The target was an endodeoxyribonuclease, an enzyme that cuts within DNA. The site comprised strand residues near both ends of the chain shown, together with the end of a helix and adjoining loops.

Target sequence: MILELKIETQLVNWNEIAKMCWSSDKNKYGRTKKRQQLFIKHEIRNQIDVENYFGANNTTVYYEWHTSTHLDLGNMTAGEKFLADSINELELWDDDRYIQEIKHKRVVDKENYVIVRIKGAKKK

Starting nanobody, 124 residues: EVQLLESGGGEVQPGGSLRLSCAASGFTLSDYVMSWYRQAPGKQREWVSTILKFGGIEYAESVKGRFTISRDNAKNTLYLQMSSLRAEDTAVYYCAKALRSYSYYYYDIEALYWGQGTLVTVKP

The two are predicted to dock like this:
């Protein structure tokens, strides 16, 4: 099974996270993570059905980052944690420890979004 | 009414090339997972290639590097460019539409809508 998801938002990058770490507002990272993960979960729920369950099967996860910015791929991958945690919370797999391979790709685009592809055997 | 009409099959020498077309009607092709399958005489139908809703592409190992799947959304048409053809590529080739638009499970042939097929013969 291959599950393909489109998340139509710009997720935080490592530069933004670093600025939050130096902020006097010690809850800013937590609030940002919660807000973005609520959006991610909402978008995922509209793109899945009961057959989109991997269980404890091994997976490969592909992230395709579309950006209109000059951010490099390494900075954009900060958003992977929010995506993976959202997938865990939606129980599309039993645990992210069964991920065997993660791949990232940068694509220049006029909009900012991420395509997530999860490849593995579905759990019946 | 959903229809899938394959064309472009024929006879070809080993090492030759063909382009198969699948004209779709009754639905927007880019809203669905689309696939090519083939069935050689006396064999079960086998998966060849898939294009996902957001542009993810997969190939069977036996055709990787020789076949290219693509789509033209303006013509509502799926393509299979075949090159470096071999005798074992002789088969009836089928265009297939997933019944669901969000995911692909290539072992579940009952979850697919099929075209009529087009014959490709690679001479010995």
């Amino acid at each position: 099974m291959i599950l393909e998801l489109k998340i139509e938002t710009q997720l935080v990058n490592w530069n933004e996270i670093a600025k939050m770490c130096w902020s006097s507002d010690k809850n800013k990272y937590g609030r940002t993570k919660k807000r973005q993960q609520l959006f991610i979960k909402h978008e995922i729920r509209n793109q899945i059905d009961v057959e989109n369950y991997f269980g404890a099967n091994n997976t490969t996860v592909y992230y395709e980052w579309h950006t209109s910015t000059h951010l490099d791929l390494g900075n954009m991958t900060a958003g992977e944690k929010f995506l993976a945690d959202s997938i865990n919370e939606l129980e599309l797999w039993d645990d992210d420890r069964y991920i065997q391979e993660i791949k990232h790709k940068r694509v220049v685009d006029k909009e900012n979004y991420v395509i997530v592809r999860i490849k593995g055997a579905k759990k019946k | 009414e959903v229809q899938l009409l394959e064309s472009g099959g024929g006879e070809v020498q080993p090492g030759g090339s063909l382009r198969l077309s699948c004209a779709a009607s009754g639905f927007t092709l880019s809203d669905y997972v689309m696939s090519w399958y083939r069935q050689a005489p006396g064999k079960q139908r086998e998966w060849v290639s898939t294009i996902l809703k957001f542009g993810g592409i997969e190939y069977a190992e036996s055709v990787k590097g020789r076949f290219t799947i693509s789509r033209d959304n303006a013509k509502n048409t799926l393509y299979l460019q075949m090159s470096s053809l071999r005798a074992e590529d002789t088969a009836v080739y089928y265009c297939a539409k997933a019944l669901r638009s969000y995911s692909y499970y290539y072992y579940d042939i009952e979850a697919l809508y099929w075209g009529q097929g087009t014959l490709v013969t690679v001479k010995p």

All structures and outcomes here were computed, not measured. Numbering runs sequentially along each chain and follows no antibody scheme. The nanobody met the target through its CDR2 and CDR3 loops, and each design was built on the running best, initially the starting sequence.

The first design, with L to K at position 52 and E to W at position 58, was predicted to be strongly affinity-lowering. Both original CDR2 residues had rested against target I2, with L52 also touching target E4 and E58 forming a salt bridge to target K119. The variant could not be placed reliably, perhaps because it sacrificed both a hydrophobic contact and a charge pair.

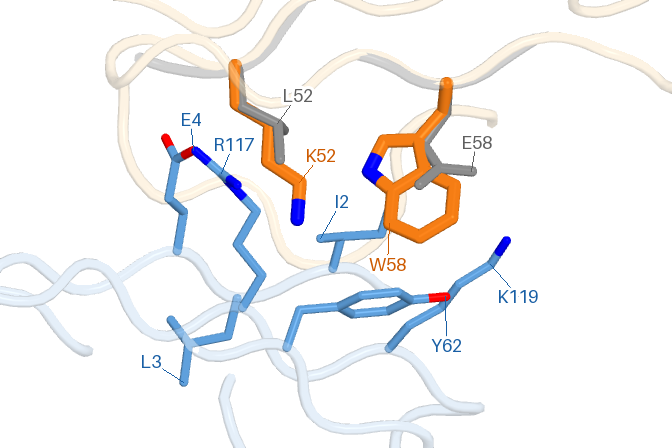
Substitutions at 52 and 58 laid onto the earlier pose near target I2, E4 and K119, with old side chains gray, new ones orange and target residues blue. These views use one predicted model apiece and draw its polar contacts as dashes; a bond that most other predictions lack is treated as absent in the text.

Modelling suggested that R to G at position 100 with Y to K at position 102 greatly enhanced recognition, and this design became the running best. In CDR3, R100 had formed salt bridges to target D49 and E51, whereas glycine made no lasting contact. Y102 had leaned on target Q47; lysine lay along Q47, I48 and D49 and hydrogen-bonded to the backbone of target N46.

The neighbouring residues also changed partners. Binder S103 gained a hydrogen bond to target E4, the backbone pairing with target I2 passed from Y104 to Y105, and Y106 took over the contact with target M1 and K122. This suggested that the loop had slipped by one residue into a better fit, though neither substitution could be credited alone.

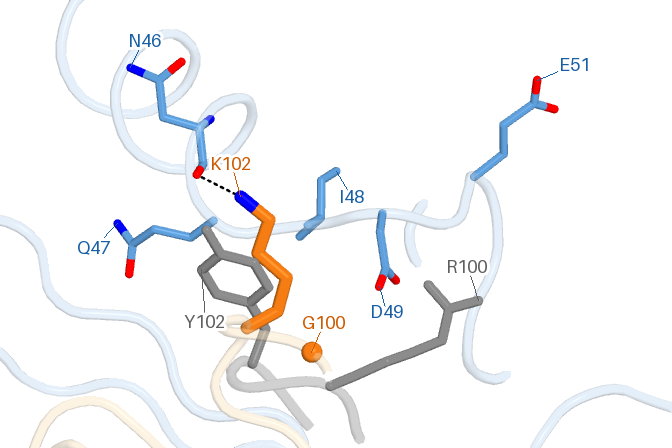
Substitutions at 100 and 102 beside target N46, Q47, D49 and E51.

According to the prediction, the design with L to Y at position 52 and S to M at position 103 bound far worse than the running best. Binder S103 had held target E4 through both backbone and side-chain hydrogen bonds, and L52 touched that same glutamate. No dependable pose emerged. Methionine lacks serine's hydroxyl, and either larger residue may have fitted poorly.

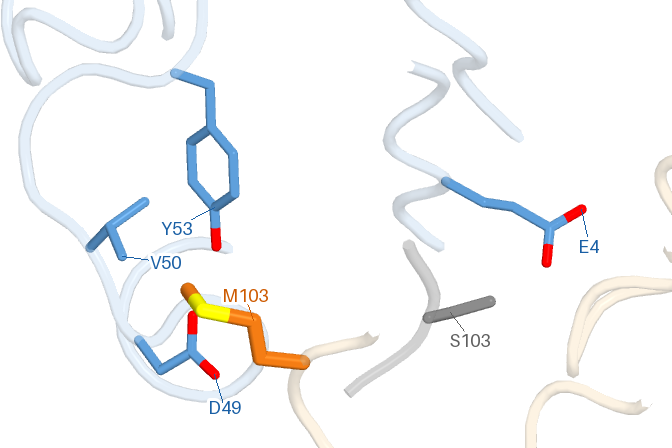
S to M at position 103, laid onto the earlier pose near target E4, D49 and Y53.

Swapping G to D at position 56 and S to R at position 103 was expected to leave a much weaker binder. Both original residues had hydrogen-bonded to target E4, G56 through its backbone. The new arrangement was uncertain, but aspartate could have been repelled by that glutamate, while arginine, despite its complementary charge, may have been too long to replace serine.

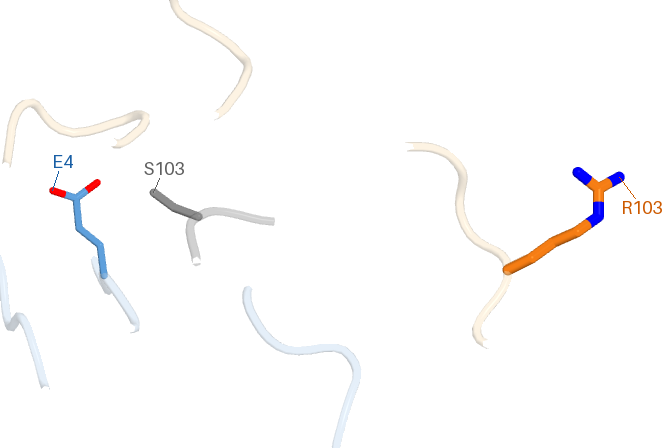
S to R at position 103, laid onto the earlier pose beside target E4.

Following L to I at position 52 and G to L at position 55, the target was predicted to be bound far worse than by the running best. Binder G55 had only grazed target E4 and R117, and the variant had no trustworthy pose to explain the loss. The loop may have needed glycine's backbone freedom, or leucine's particular shape at 52 against target I2.

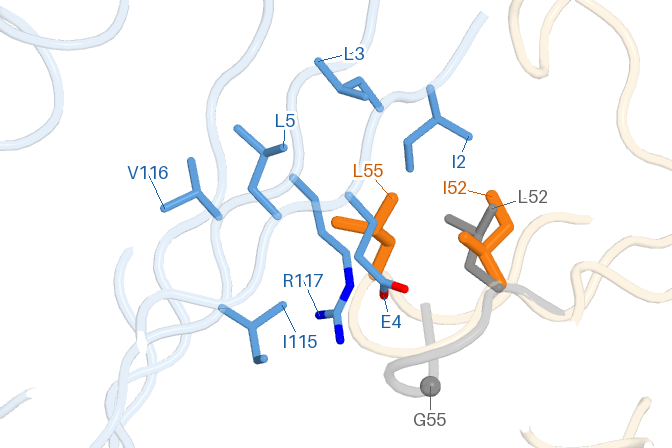
Substitutions at 52 and 55, laid onto the earlier pose near target I2, E4 and R117.

The design with L to N at position 52 and F to N at position 54 was computed to be sharply affinity-lowering. Binder F54 had covered target E4, L5, K6 and I115, while its backbone hydrogen-bonded to E4 and R117. No reliable complex was obtained. Two small polar amides probably could not replace the hydrophobic surface that CDR2 had laid across these strands.

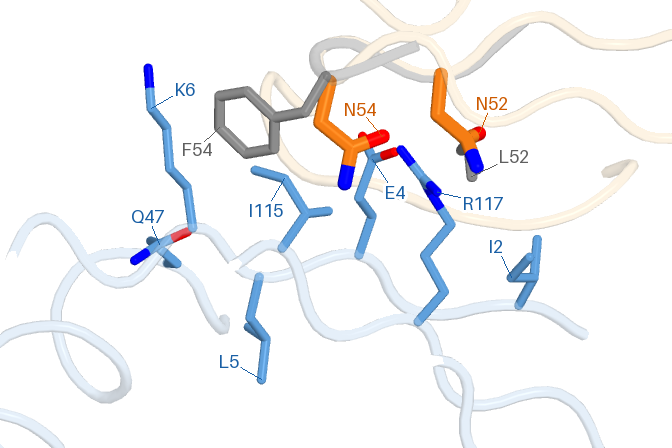
Asparagine substitutions at 52 and 54, laid onto the earlier pose near target I2, E4, K6 and I115.

Modelling suggested that G to Y at position 56 with Y to F at position 104 hindered recognition. Binder Y56 kept the backbone bond to target E4 and added contacts with I2 and R117. Binder Y104 had nestled among target M1, L3, D49 and Y53, hydrogen-bonding to D49; phenylalanine, lacking the hydroxyl, retained only L3 and Y53. That lost bond was a plausible cost, although bulk at 56 could also have mattered.

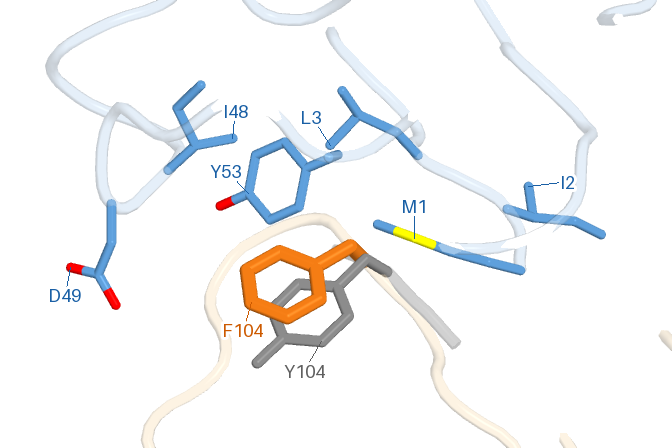
Y to F at position 104 among target M1, L3, D49 and Y53.

According to the prediction, F to M at position 54 with Y to F at position 104 gave far poorer binding than the running best. Methionine touched the same target residues as F54 but lost the backbone bond to target R117, and F104 again missed target D49. Elsewhere, binder K102 let go of target N46 and Q47, and S103 lost a hydrogen bond to target E4. The disturbance thus seemed to spread beyond the substituted positions.

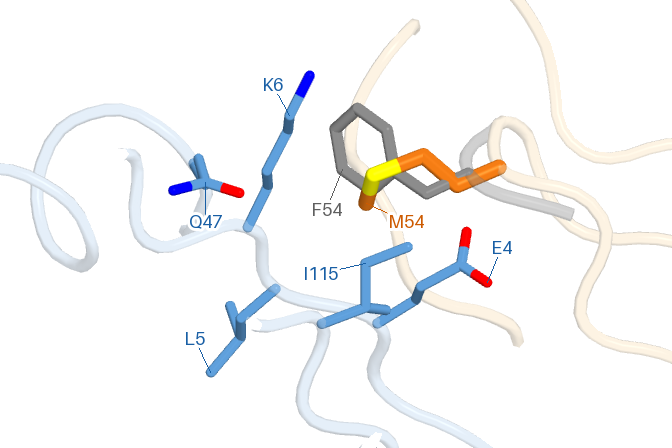
F to M at position 54 beside target E4, L5, K6 and I115.

Swapping F to R at position 54 and Y to D at position 104 was expected to weaken binding greatly. Two well-packed aromatic rings gave way to charged groups, and the binder could not be positioned with confidence. Aspartate at 104 may also have repelled target D49, to which tyrosine had donated a hydrogen bond.

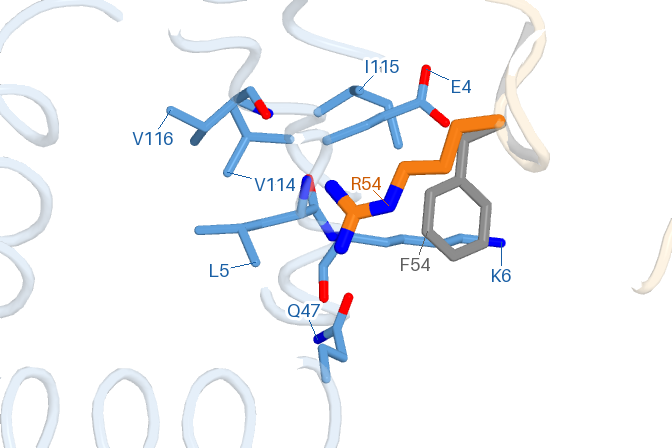
F to R at position 54, laid onto the earlier pose near target E4, K6 and I115.

Following F to N at position 54 and Y to H at position 106, predicted binding fell far below that of the running best. Binder Y106 had lain against target M1 and K122. With no credible pose, the cause remained an inference: smaller, more polar side chains probably offered less packing surface in both loops.

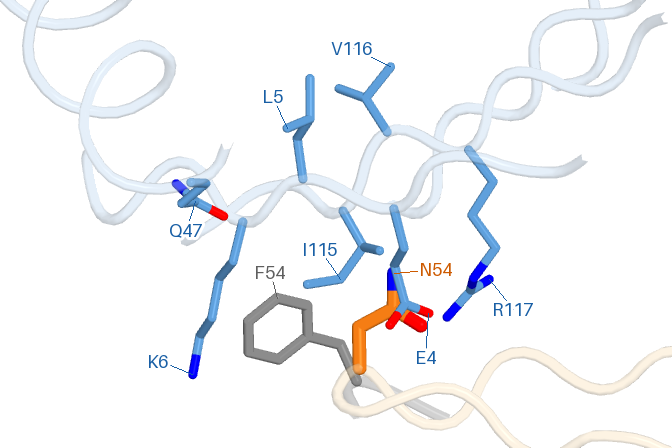
F to N at position 54, laid onto the earlier pose near target L5, K6 and I115.

The design with Y to F at position 105 and Y to W at position 106 was predicted to be affinity-enhancing and became the running best, retaining G100 and K102. Binder F105 preserved the backbone pairing with target I2, and W106 still met target M1 and K122. The unchanged partners did not explain the gain, though tryptophan's broader ring may have covered those long side chains more fully.

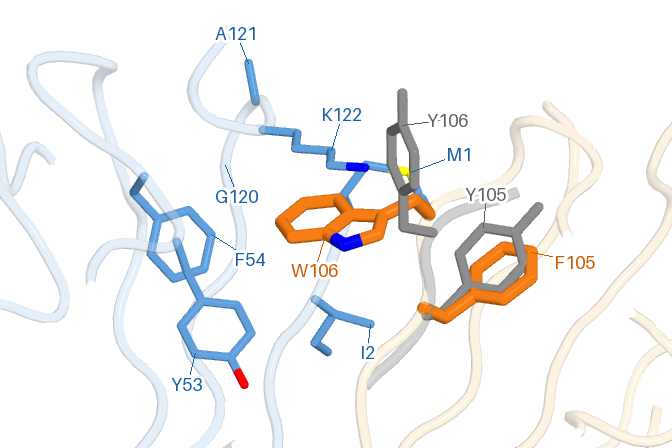
Substitutions at 105 and 106 beside target M1, I2 and K122.

Modelling suggested that Y to F at position 104 with F to Y at position 105 impaired recognition relative to this new running best. Position 105 kept its backbone bond to target I2. Binder F104 touched target M1, L3, D49 and Y53 but could not hydrogen-bond to D49. This again pointed to the hydroxyl, although the reversal at 105 may have contributed.

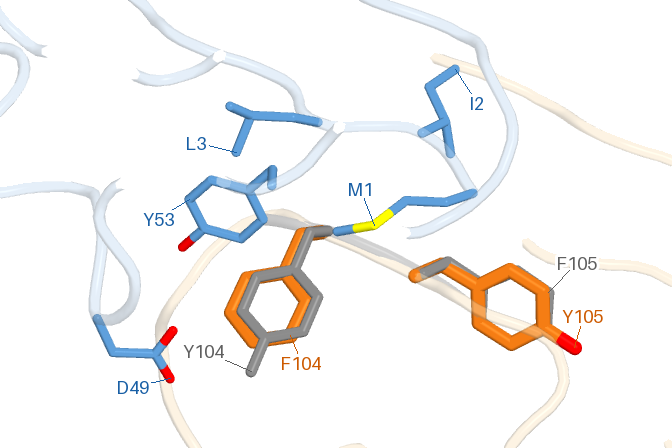
Substitutions at 104 and 105 beside target I2, L3, D49 and Y53.

According to the prediction, the design with G to A at position 56 and D to G at position 108 bound worse than the running best. Alanine kept the backbone bond to target E4 and added contact with R117, while neither residue at 108 engaged the target consistently. The contacts left this decline unexplained.

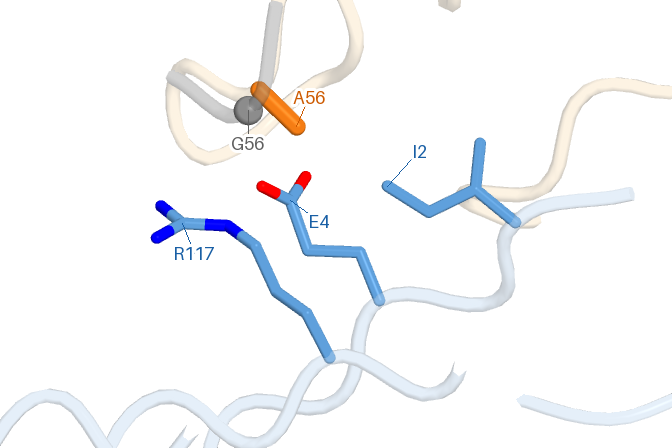
G to A at position 56 beside target I2, E4 and R117.

Swapping S to N at position 103 and W to F at position 106 was expected to leave a far weaker binder. Asparagine maintained the backbone pairing with target E4, but exchanged serine's side-chain bond for bonds to the E4 backbone and target Q47, which binder K102 no longer touched. F106 offered target M1 and K122 a smaller ring. Either the rearranged bonding or the reduced surface could have been responsible.

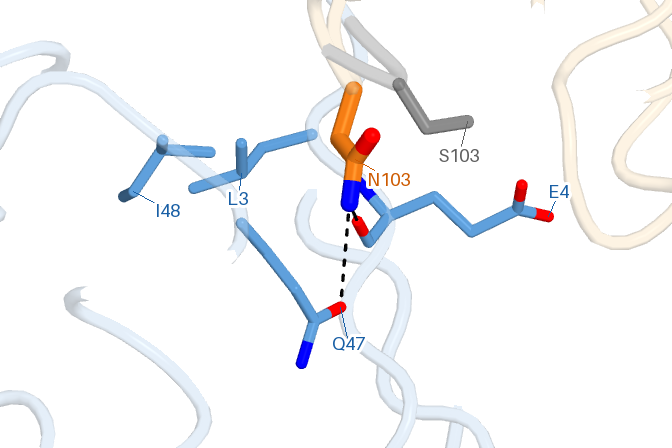
S to N at position 103 beside target E4 and Q47.

Following S to G at position 103 and F to Y at position 105, the target was modelled as bound far worse than by the running best. Both backbone pairings survived, but glycine lost serine's side-chain hold on target E4, and binder K102 again left target Q47. Backbone pairing alone thus appeared insufficient, though the two substitutions could not be separated.

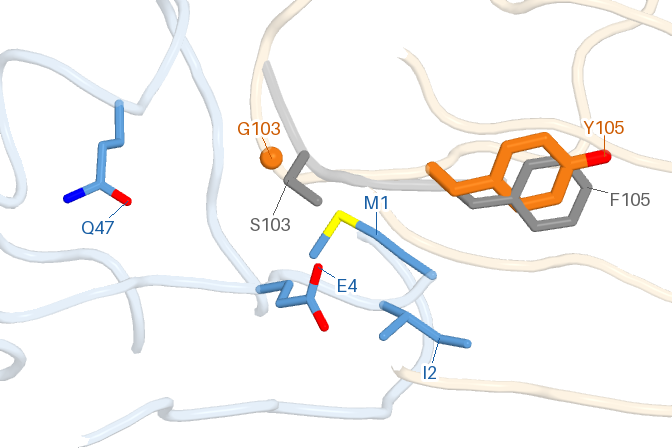
Substitutions at 103 and 105 beside target I2, E4 and Q47.

The best design overall combined R to G at position 100, Y to K at position 102, Y to F at position 105 and Y to W at position 106. It ranked far above the start, and its interface was predicted with moderate confidence.

Final sequence: EVQLLESGGGEVQPGGSLRLSCAASGFTLSDYVMSWYRQAPGKQREWVSTILKFGGIEYAESVKGRFTISRDNAKNTLYLQMSSLRAEDTAVYYCAKALGSKSYFWYDIEALYWGQGTLVTVKP

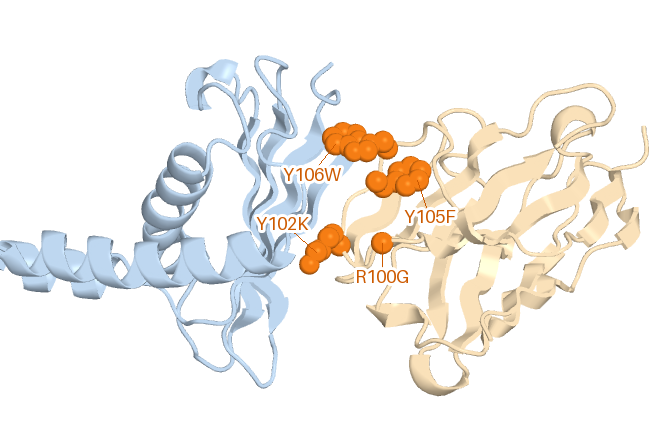
The final complex, with the target pale blue, the binder pale orange and side chains differing from the start as orange spheres.

The predictions favored a binder that held the target's first strand with both loops, although paired substitutions left each individual preference tentative. In CDR2, they favored leucine at 52 against target I2 and E4, phenylalanine at 54 across target E4, L5, K6 and I115, glycines at 55 and 56, and glutamate at 58 opposite target K119. In CDR3, they favored glycine at 100 together with lysine at 102 along target N46 to D49, a small serine hydroxyl at 103 for target E4, and a tyrosine hydroxyl at 104 for target D49. Phenylalanine at 105, its backbone paired with target I2, and tryptophan at 106, against target M1 and K122, completed the interface. The predictions disfavored replacing the hydrophobic contacts with charged or small polar residues, enlarging the CDR2 glycines, and removing either hydroxyl.